# Questions on a nanobody against HypA

The target is hydrogenase maturation factor HypA from Betaproteobacteria (possibly one domain of it).

Target sequence: MHEMSLAEGVRSIVEDTARNHGASRVEAVVLEIGDLAAVEVESLRFCLDVVLKDSVADGATVSIERVPGTGWCLRCAETVAIAQRYDACPRCGGYQVQPTGGTEMRVKEMALASGEPTPEKES

Starting nanobody, numbered sequentially along the chain: QVQLQESGGGLVQAGGSLRLSCAASGRTLSDYAMGWFRKAPGKEREFVAAILSSGRFTYYADSVKGRFAFSRDNAKNTVYLQMNSLKPEDTAVYYCVATDFFFGRVYKPEDWDYWGQGTQVTVSS

Co-folded model of the target and the binder:
Amino acid sequence: MHEMSLAEGVRSIVEDTARNHGASRVEAVVLEIGDLAAVEVESLRFCLDVVLKDSVADGATVSIERVPGTGWCLRCAETVAIAQRYDACPRCGGYQVQPTGGTEMRVKEMALASGEPTPEKES
Amino acid sequence: QVQLQESGGGLVQAGGSLRLSCAASGRTLSDYAMGWFRKAPGKEREFVAAILSSGRFTYYADSVKGRFAFSRDNAKNTVYLQMNSLKPEDTAVYYCVATDFFFGRVYKPEDWDYWGQGTQVTVSS
């Protein structure tokens, strides 16, 4: 459900972007998925395969970049690494840690195919 | 705002090699799609190569495929264009380019936000 909804959002962005540029195909899509976003990457890939079929991104290469989890510890007054959204601060053991990175769920980049003919080889 | 500085241009004989460098200041290059364009006298700016911010998608103009290699050194905040088997037709000013949310066509100059000052490459026959 979560991964399917995310995949459907990706398709919407891809189609809107292609339309705005007058492009009929997408070659590459780069997603940014944070470690704190509660996204199963393999499930997301499956959902994307299903959702992008017959779209302008059918056959596009999709890359998923992971972003490490970070949070601001109120007690330590510093940024610490966290693996999950509700983890304790690894320095002090307290739970007053506000996520500061690793919550990303977005389309980061997109390379559109040329609407122009591919240059011919020398005969 | 990122600032780009090219270096490594010069005069080289046909068949020779050069390595261009593009160093960034103000921002980390790993957050940017990066590319190279070139402009020869009397010609429009021509796409040479690009690498998306992930580092997983690399593009080359057909005229340079197999001769040029684009690479990134995140520790030095620098990208490189290794140019081998150079030809007189490669003579141009080479520009490093970047944009932080690339949504477009790599070979269109209009889709790149930031441009360096350029470095001259001259290939003698």
């Amino acid at each position: 459900m979560h991964e399917m909804s995310l995949a459907e959002g990706v398709r919407s962005i891809v189609e809107d972007t292609a339309r705005n540029h007058g492009a009929s195909r997408v070659e590459a899509v780069v997603l940014e998925i944070g470690d704190l976003a509660a996204v199963e990457v393999e499930s997301l890939r499956f959902c994307l395969d299903v959702v992008l079929k017959d779209s302008v991104a059918d056959g596009a290469t999709v890359s998923i970049e992971r972003v490490p989890g970070t949070g601001w510890c109120l007690r330590c007054a510093e940024t610490v690494a966290i693996a999950q959204r509700y983890d304790a601060c690894p320095r002090c053991g307290g739970y007053q840690v506000q996520p500061t990175g690793g919550t990303e769920m977005r389309v980061k980049e997109m390379a559109l195919a040329s609407g122009e003919p591919t240059p011919e080889k020398e005969s | 705002q990122v600032q780009l500085q090219e270096s490594g241009g010069g005069l080289v004989q046909a068949g020779g090699s050069l390595r261009l460098s593009c160093a960034a200041s103000g921002r980390t290059l790993s957050d940017y799609a990066m590319g190279w364009f070139r402009k020869a006298p009397g010609k429009e700016r021509e796409f040479v190569a690009a690498i998306l911010s992930s580092g997983r998608f690399t593009y080359y103009a057909d005229s340079v495929k197999g001769r040029f290699a684009f690479s990134r050194d995140n520790a030095k905040n620098t990208v490189y264009l290794q140019m081998n088997s150079l030809k007189p037709e490669d003579t141009a000013v080479y520009y490093c380019v970047a944009t932080d949310f690339f949504f477009g066509r790599v070979y269109k100059p209009e889709d790149w936000d930031y441009w360096g000052q350029g470095t001259q490459v001259t290939v003698s026959s």

Every structure and every binding outcome below comes from computation; none has been measured in the laboratory.

## 1. Y107M

Predict the consequence of Y107M, a mutation in the binder's CDR3, for target engagement.

Prediction: Probably stronger engagement. In the starting design, Tyr107 rests against the target's Ser114. Met107 leaves that serine and lies against the target's Pro117 instead. A plausible reason is that a long, unbranched, nonpolar side chain suits the nonpolar proline. Y107M is carried forward into the working design.

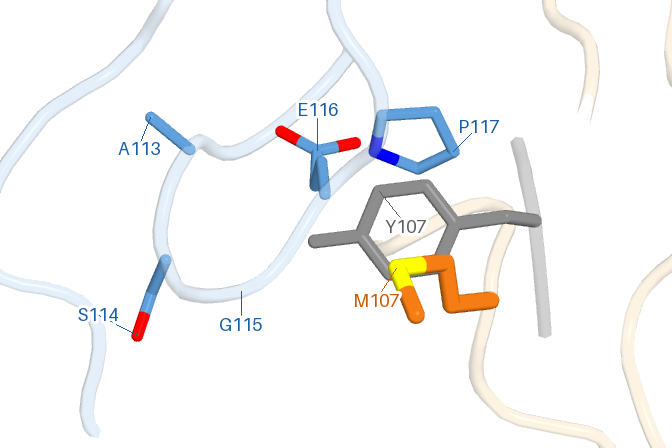
Close-up of Y107M with the old side chain in gray, the new one in orange and target residues Ser114 and Pro117 among those in blue. Only one of the repeated predictions is pictured each time, with dashes for its possible hydrogen bonds; some don't hold up in repeat predictions, and the text doesn't count them.

## 2. F103Y

Comment on whether F103Y, in CDR3, favours or disfavours binding to the target.

Prediction: It disfavours binding. Phe103 is a central contact of the working design: its ring lies against the target's Thr17, Val107, Lys108, Glu109 and Met110, and its backbone hydrogen-bonds to His21. Tyrosine keeps the ring and adds one hydroxyl, yet the variant gets no dependable modelled placement. The contacts therefore do not explain the loss. The working design keeps Phe103.

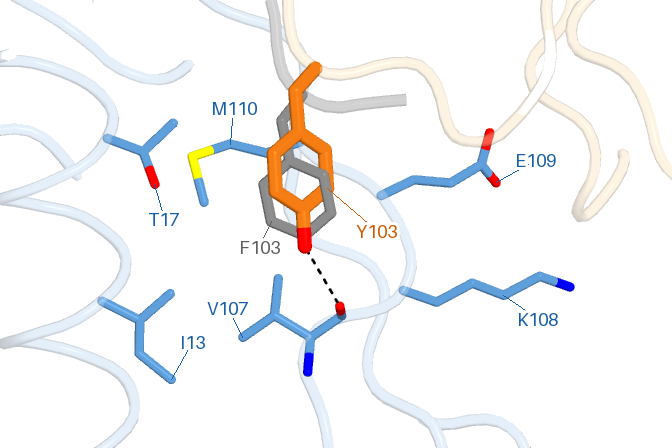
Close-up of F103Y beside target residues Thr17, Val107, Glu109 and Met110.

## 3. M107L

Assess whether the M107L variant is likely to gain or lose affinity for the target.

Prediction: Likely to lose affinity, and by a large margin. Met107 in CDR3 touches the target's Pro117, and Leu107 has no reliable predicted pose to set against it. Both side chains are nonpolar, so greasiness alone cannot be what matters here. Leucine is shorter and branched, which may leave it a poorer fit. Met107 stays.

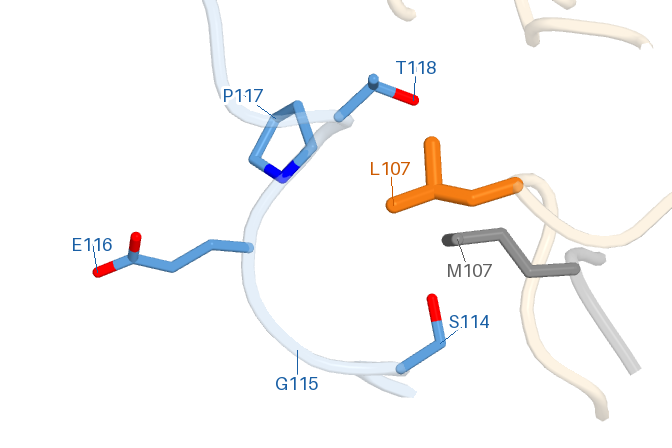
Close-up of M107L, with target residues Ser114, Pro117 and Thr118 among those drawn.

## 4. S53P

How would binding to the target shift if the binder took on S53P in CDR2?

Prediction: It would probably weaken greatly. Ser53 makes two kinds of hydrogen bond to the target's Glu109, one through its backbone and one through its side chain. With proline, the model finds no pose worth trusting. Proline's ring stiffens the backbone, so the likeliest casualty is the backbone bond. The working design retains Ser53.

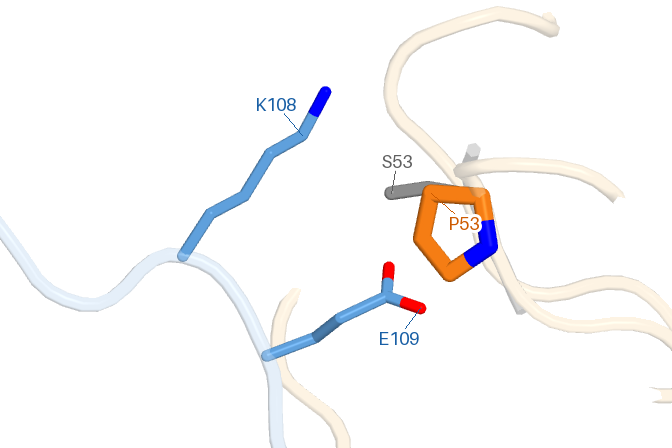
Close-up of S53P beside target residues Lys108 and Glu109.

## 5. S53E

I'd be much obliged if you could tell me whether S53E improves the affinity of this binder for the target.

Prediction: No, affinity drops. The same CDR2 serine, hydrogen-bonded to the target's Glu109, now gives way to a larger, negatively charged side chain. Again the variant lacks a settled modelled position. Glu109 is itself negative, so repulsion between like charges is a reasonable suspect. Ser53 remains in the working design.

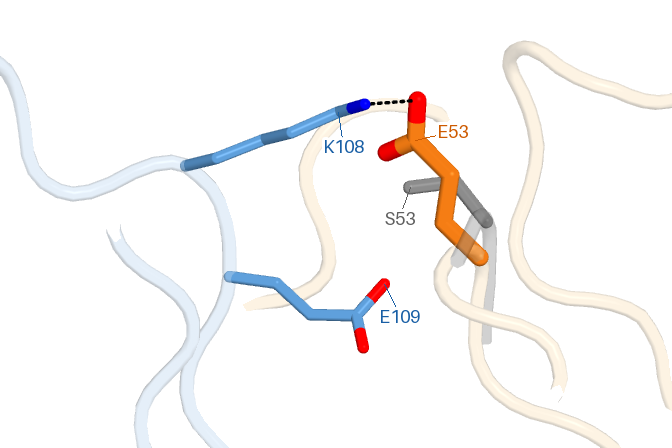
Close-up of S53E beside target residues Lys108 and Glu109.

## 6. L52V and M107H

I would be grateful to learn whether the variant carrying L52V in CDR2 and M107H in CDR3 is expected to keep, gain or lose binding to the target.

Prediction: Likely to lose binding, and heavily. Leu52 makes only slight contact with the target's Glu109 and Ala111, while Met107 lies against Pro117. Neither replacement has a credible predicted placement. Histidine is more polar than methionine and may suit the proline less well, but the two mutations come together, so the blame cannot be divided. Neither is kept.

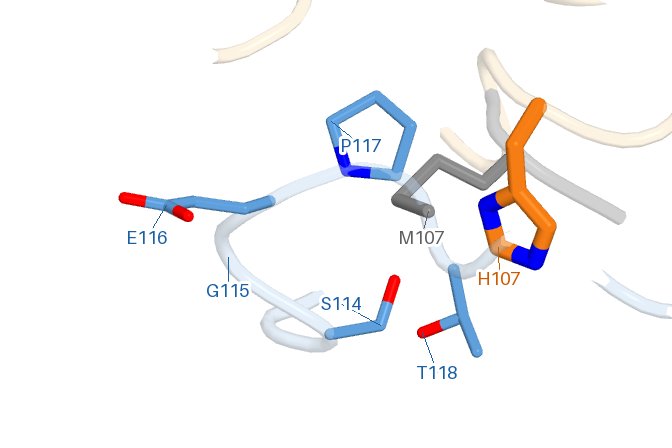
Close-up of M107H, with target residues Ser114, Pro117 and Thr118 among those drawn.

## 7. F57T and G104L

Predict the consequence of combining F57T, in CDR2, with G104L, in CDR3, for target engagement.

Prediction: Probably much weaker engagement. Phe57 sits against the target's Ala28 and Thr61, and threonine is too small to replace its aromatic surface. Gly104 pairs backbone to backbone with Met110 and Leu112 of the target, where leucine brings new bulk. Either change could plausibly do harm; the variant does not show which one does, and its pose is uncertain. The working design is unchanged.

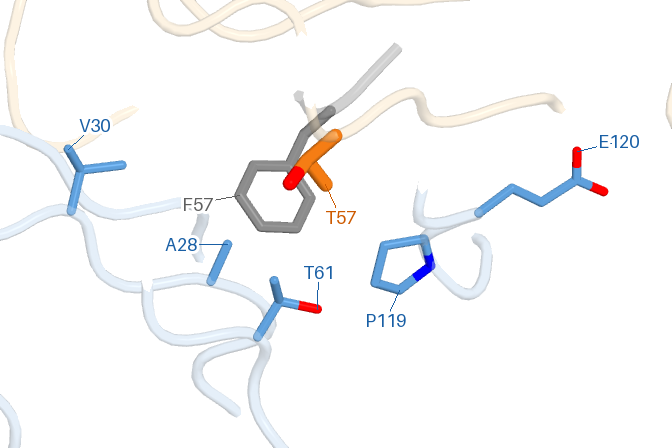
Close-up of F57T, with target residues Ala28, Val30 and Thr61 among those drawn.

## 8. S53H and G104I

Comment on whether S53H, in CDR2, together with G104I, in CDR3, favours or disfavours binding to the target.

Prediction: It strongly disfavours binding. Ser53 holds the target's Glu109 by hydrogen bonds, and Gly104 holds the backbones of Met110 and Leu112. No firm modelled pose shows what His53 or Ile104 does instead. Both new side chains are much larger than the old ones, so crowding is possible, though the mutations cannot be judged separately. Ser53 and Gly104 both stay.

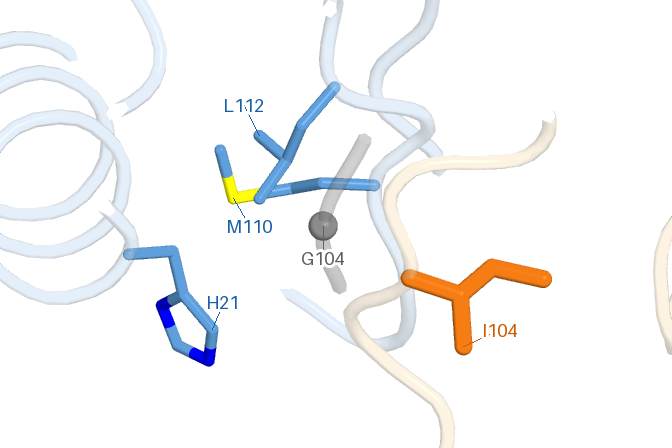
Close-up of G104I beside target residues His21, Met110 and Leu112.

## 9. G104Y and R105Q

Assess whether the variant with the neighbouring CDR3 mutations G104Y and R105Q is likely to gain or lose affinity for the target.

Prediction: Likely to lose a great deal of affinity. Gly104 brings its backbone bonds to Met110 and Leu112. The side chain of Arg105 hydrogen-bonds to the backbone of the target's His21 and Gly22 and also lies against Ala23 and Leu112. Glutamine is shorter and uncharged, so it may not reach as far, while tyrosine adds bulk beside it. The pair leaves the individual effects open, and the model offers no clear pose. Neither mutation is adopted.

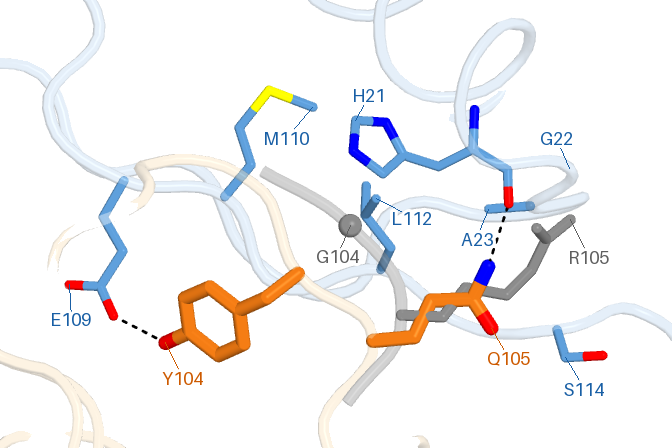
Close-up of G104Y and R105Q, with target residues His21, Gly22, Met110 and Leu112 among those drawn.

## 10. G104E

How would binding to the target shift if the binder took on G104E alone?

Prediction: It would likely weaken by a wide margin. This variant tests the CDR3 glycine by itself. Gly104 meets the target's Met110 and Leu112 through backbone hydrogen bonds, and glutamate has no trustworthy predicted placement there. The probable problem is room: any side chain is bulkier than glycine's single hydrogen. Gly104 is retained.

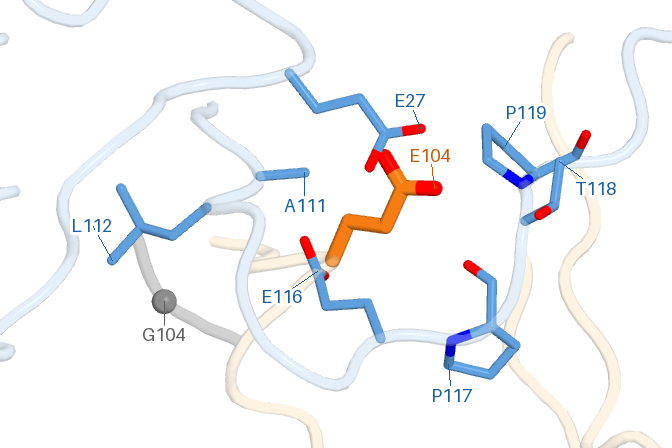
Close-up of G104E laid onto the earlier design's pose, with target residues Ala111 and Leu112 among those drawn.

## 11. S54D

I'd be much obliged if you could tell me whether S54D, in CDR2, improves the affinity of this binder for the target.

Prediction: Yes, affinity improves. Ser54 grazes the target's Val30, Glu65 and Glu109. Asp54 lies more closely against Val30 and Glu65, hydrogen-bonds to Ser63 through its side chain and to Glu65 through its backbone. Elsewhere in the binder, Asp31 gains a salt bridge with Lys108, Ala33 a backbone hydrogen bond to Glu109, and Arg105 a contact with Ala113. Asp54's negative charge near Glu65 is a drawback, presumably outweighed by the new contacts. S54D joins the working design.

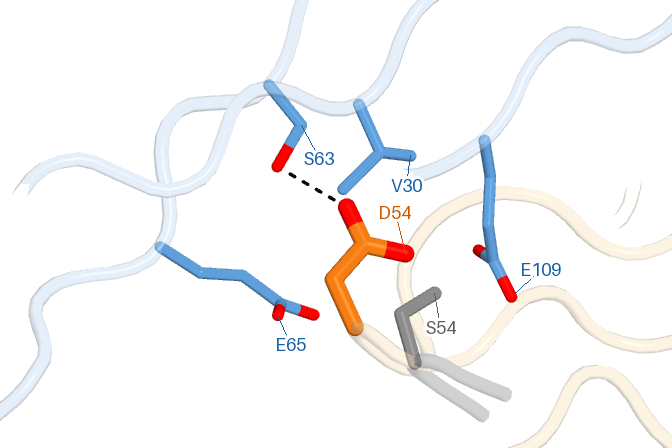
Close-up of S54D beside target residues Val30, Ser63, Glu65 and Glu109.

## 12. D31N

I would be grateful to learn whether the D31N variant, altered in CDR1, is expected to keep, gain or lose binding to the target.

Prediction: Likely to keep it, with little change either way. Asp31 forms a salt bridge with the target's Lys108. Asn31 has no charge but still hydrogen-bonds to that lysine and rests against it, which may compensate. Phe103 loses its backbone hydrogen bond to His21. With no predicted advantage, the mutation is not adopted, and Asp31 stays.

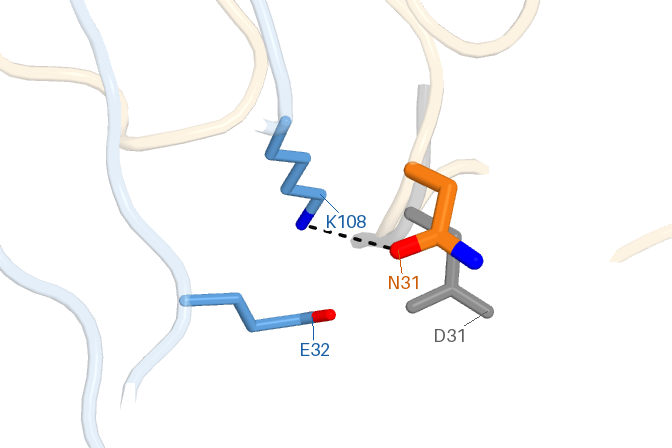
Close-up of D31N beside target residues Glu32 and Lys108.

## 13. D54S and R105P

Predict the consequence of D54S, in CDR2, and R105P, in CDR3, for target engagement.

Prediction: Probably far weaker engagement. D54S undoes the mutation at 54 and gives up the side chain that bonds to the target's Ser63. R105P removes the long, charged side chain that hydrogen-bonds to the backbone of His21, Gly22 and Ala113. Proline cannot replace those side-chain bonds, a likely part of the loss, but the shares of the two mutations remain unknown and the pose is unreliable. Asp54 and Arg105 stay.

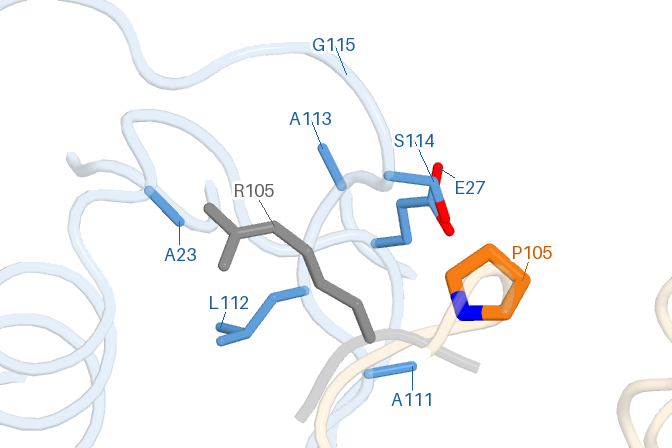
Close-up of R105P laid onto the earlier design's pose, with target residues Ala23, Leu112, Ala113 and Ser114 among those drawn.

## 14. S53G and R56Y

Comment on whether the CDR2 mutations S53G and R56Y together favour or disfavour binding to the target.

Prediction: They favour binding. Gly53 gives up the serine side chain's hydrogen bonds to the target's Glu65 and Glu109 but keeps the backbone bond to Glu109. Arg56 hardly meets the target, whereas Tyr56 lies against Thr61 and Ser63. Ser30 gains a backbone hydrogen bond to Lys108, while Asp31 loses its salt bridge there and Asp54 loses its contacts with Val30 and Ser63. This mixed balance does not explain the gain, nor does it separate the two mutations. Both enter the working design.

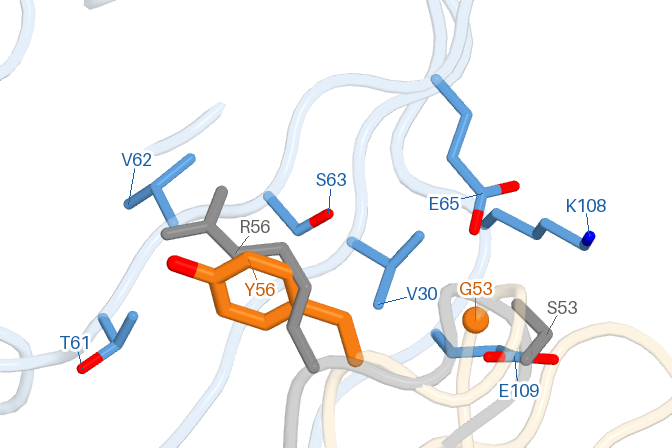
Close-up of S53G and R56Y, with target residues Thr61, Ser63, Glu65 and Glu109 among those drawn.

## 15. L52H

Assess whether the L52H variant, changed in CDR2, is likely to gain or lose affinity for the target.

Prediction: Likely to lose affinity, and severely. Leu52 lies against the target's Glu109 in the working design, and His52 has no convincing modelled pose. Histidine's ring is more polar and differently shaped, so it may not fit the space leucine fills. Leu52 remains.

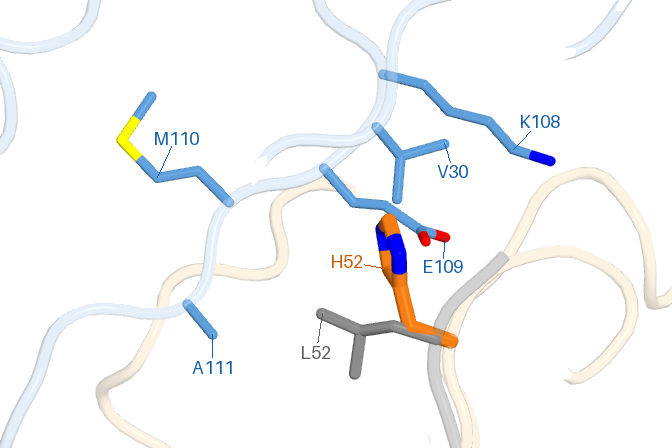
Close-up of L52H laid onto the earlier design's pose, with target residues Glu109, Met110 and Ala111 among those drawn.

## 16. Y56A and F103Y

How would binding to the target shift if the binder took on Y56A, in CDR2, together with F103Y, in CDR3?

Prediction: It would probably strengthen. Ala56 gives up Tyr56's contact with the target's Thr61 and only brushes Ser63. Tyr103 keeps the ring's contacts with Thr17, Val107, Glu109 and Met110, adds Ile13, and retains the backbone bond to His21. Its side chain also hydrogen-bonds to the backbone of Val107, something phenylalanine's ring cannot do. Arg105 loses its contact with Ala23. F103Y alone is predicted to hurt an earlier working design, and the contacts do not explain the reversal; nor can credit be split between the mutations. Both are carried forward.

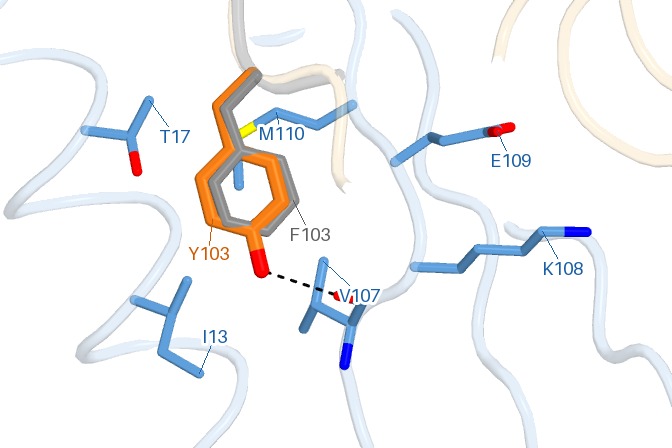
Close-up of F103Y beside target residues Ile13, Thr17, Val107, Glu109 and Met110.

## The final design

The last working design is the best overall, predicted to bind far better than the start. It carries S53G, S54D, R56A, F103Y and Y107M.

Final nanobody: QVQLQESGGGLVQAGGSLRLSCAASGRTLSDYAMGWFRKAPGKEREFVAAILGDGAFTYYADSVKGRFAFSRDNAKNTVYLQMNSLKPEDTAVYYCVATDFFYGRVMKPEDWDYWGQGTQVTVSS

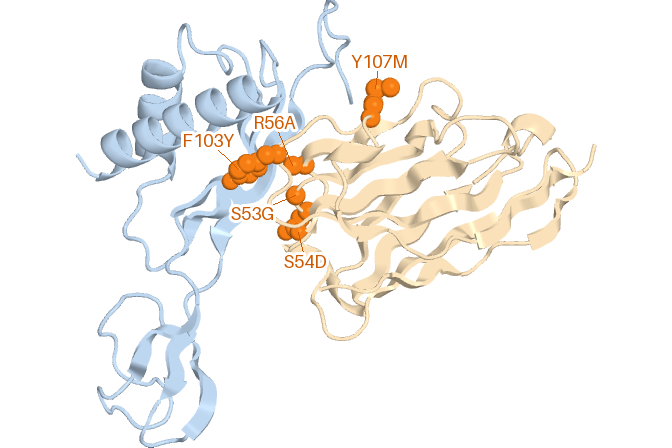
The whole final complex, with the target in pale blue, the binder in pale orange and the side chains that differ from the start as orange spheres.

## What does this target want from a binder?

The predictions favour a CDR3 that pairs with the target's strand at Met110 and Leu112. Gly104 does this through its backbone, and every larger residue tried there is predicted to be far worse, including glutamate on its own. Next to it, position 103 wants an aromatic ring; tyrosine's benefit depends on the rest of the design. Arg105 reaches the backbone of His21 and Ala113, and both replacements fail, though only in pairs. Position 107 favours methionine over tyrosine, leucine and probably histidine, although Met107 is not among the final design's main contacts.

In CDR2, position 53 favours a small residue that keeps its backbone bond to Glu109; proline and glutamate are best avoided. Leu52 should stay nonpolar and full-sized, with the case against valine less certain. Aspartate suits position 54 despite nearby Glu65. Phe57 covers Ala28, Val30, Thr61 and Ser63, and its loss is tested only alongside another mutation. The best residue at 56 remains unclear. In CDR1, position 31 tolerates aspartate or asparagine.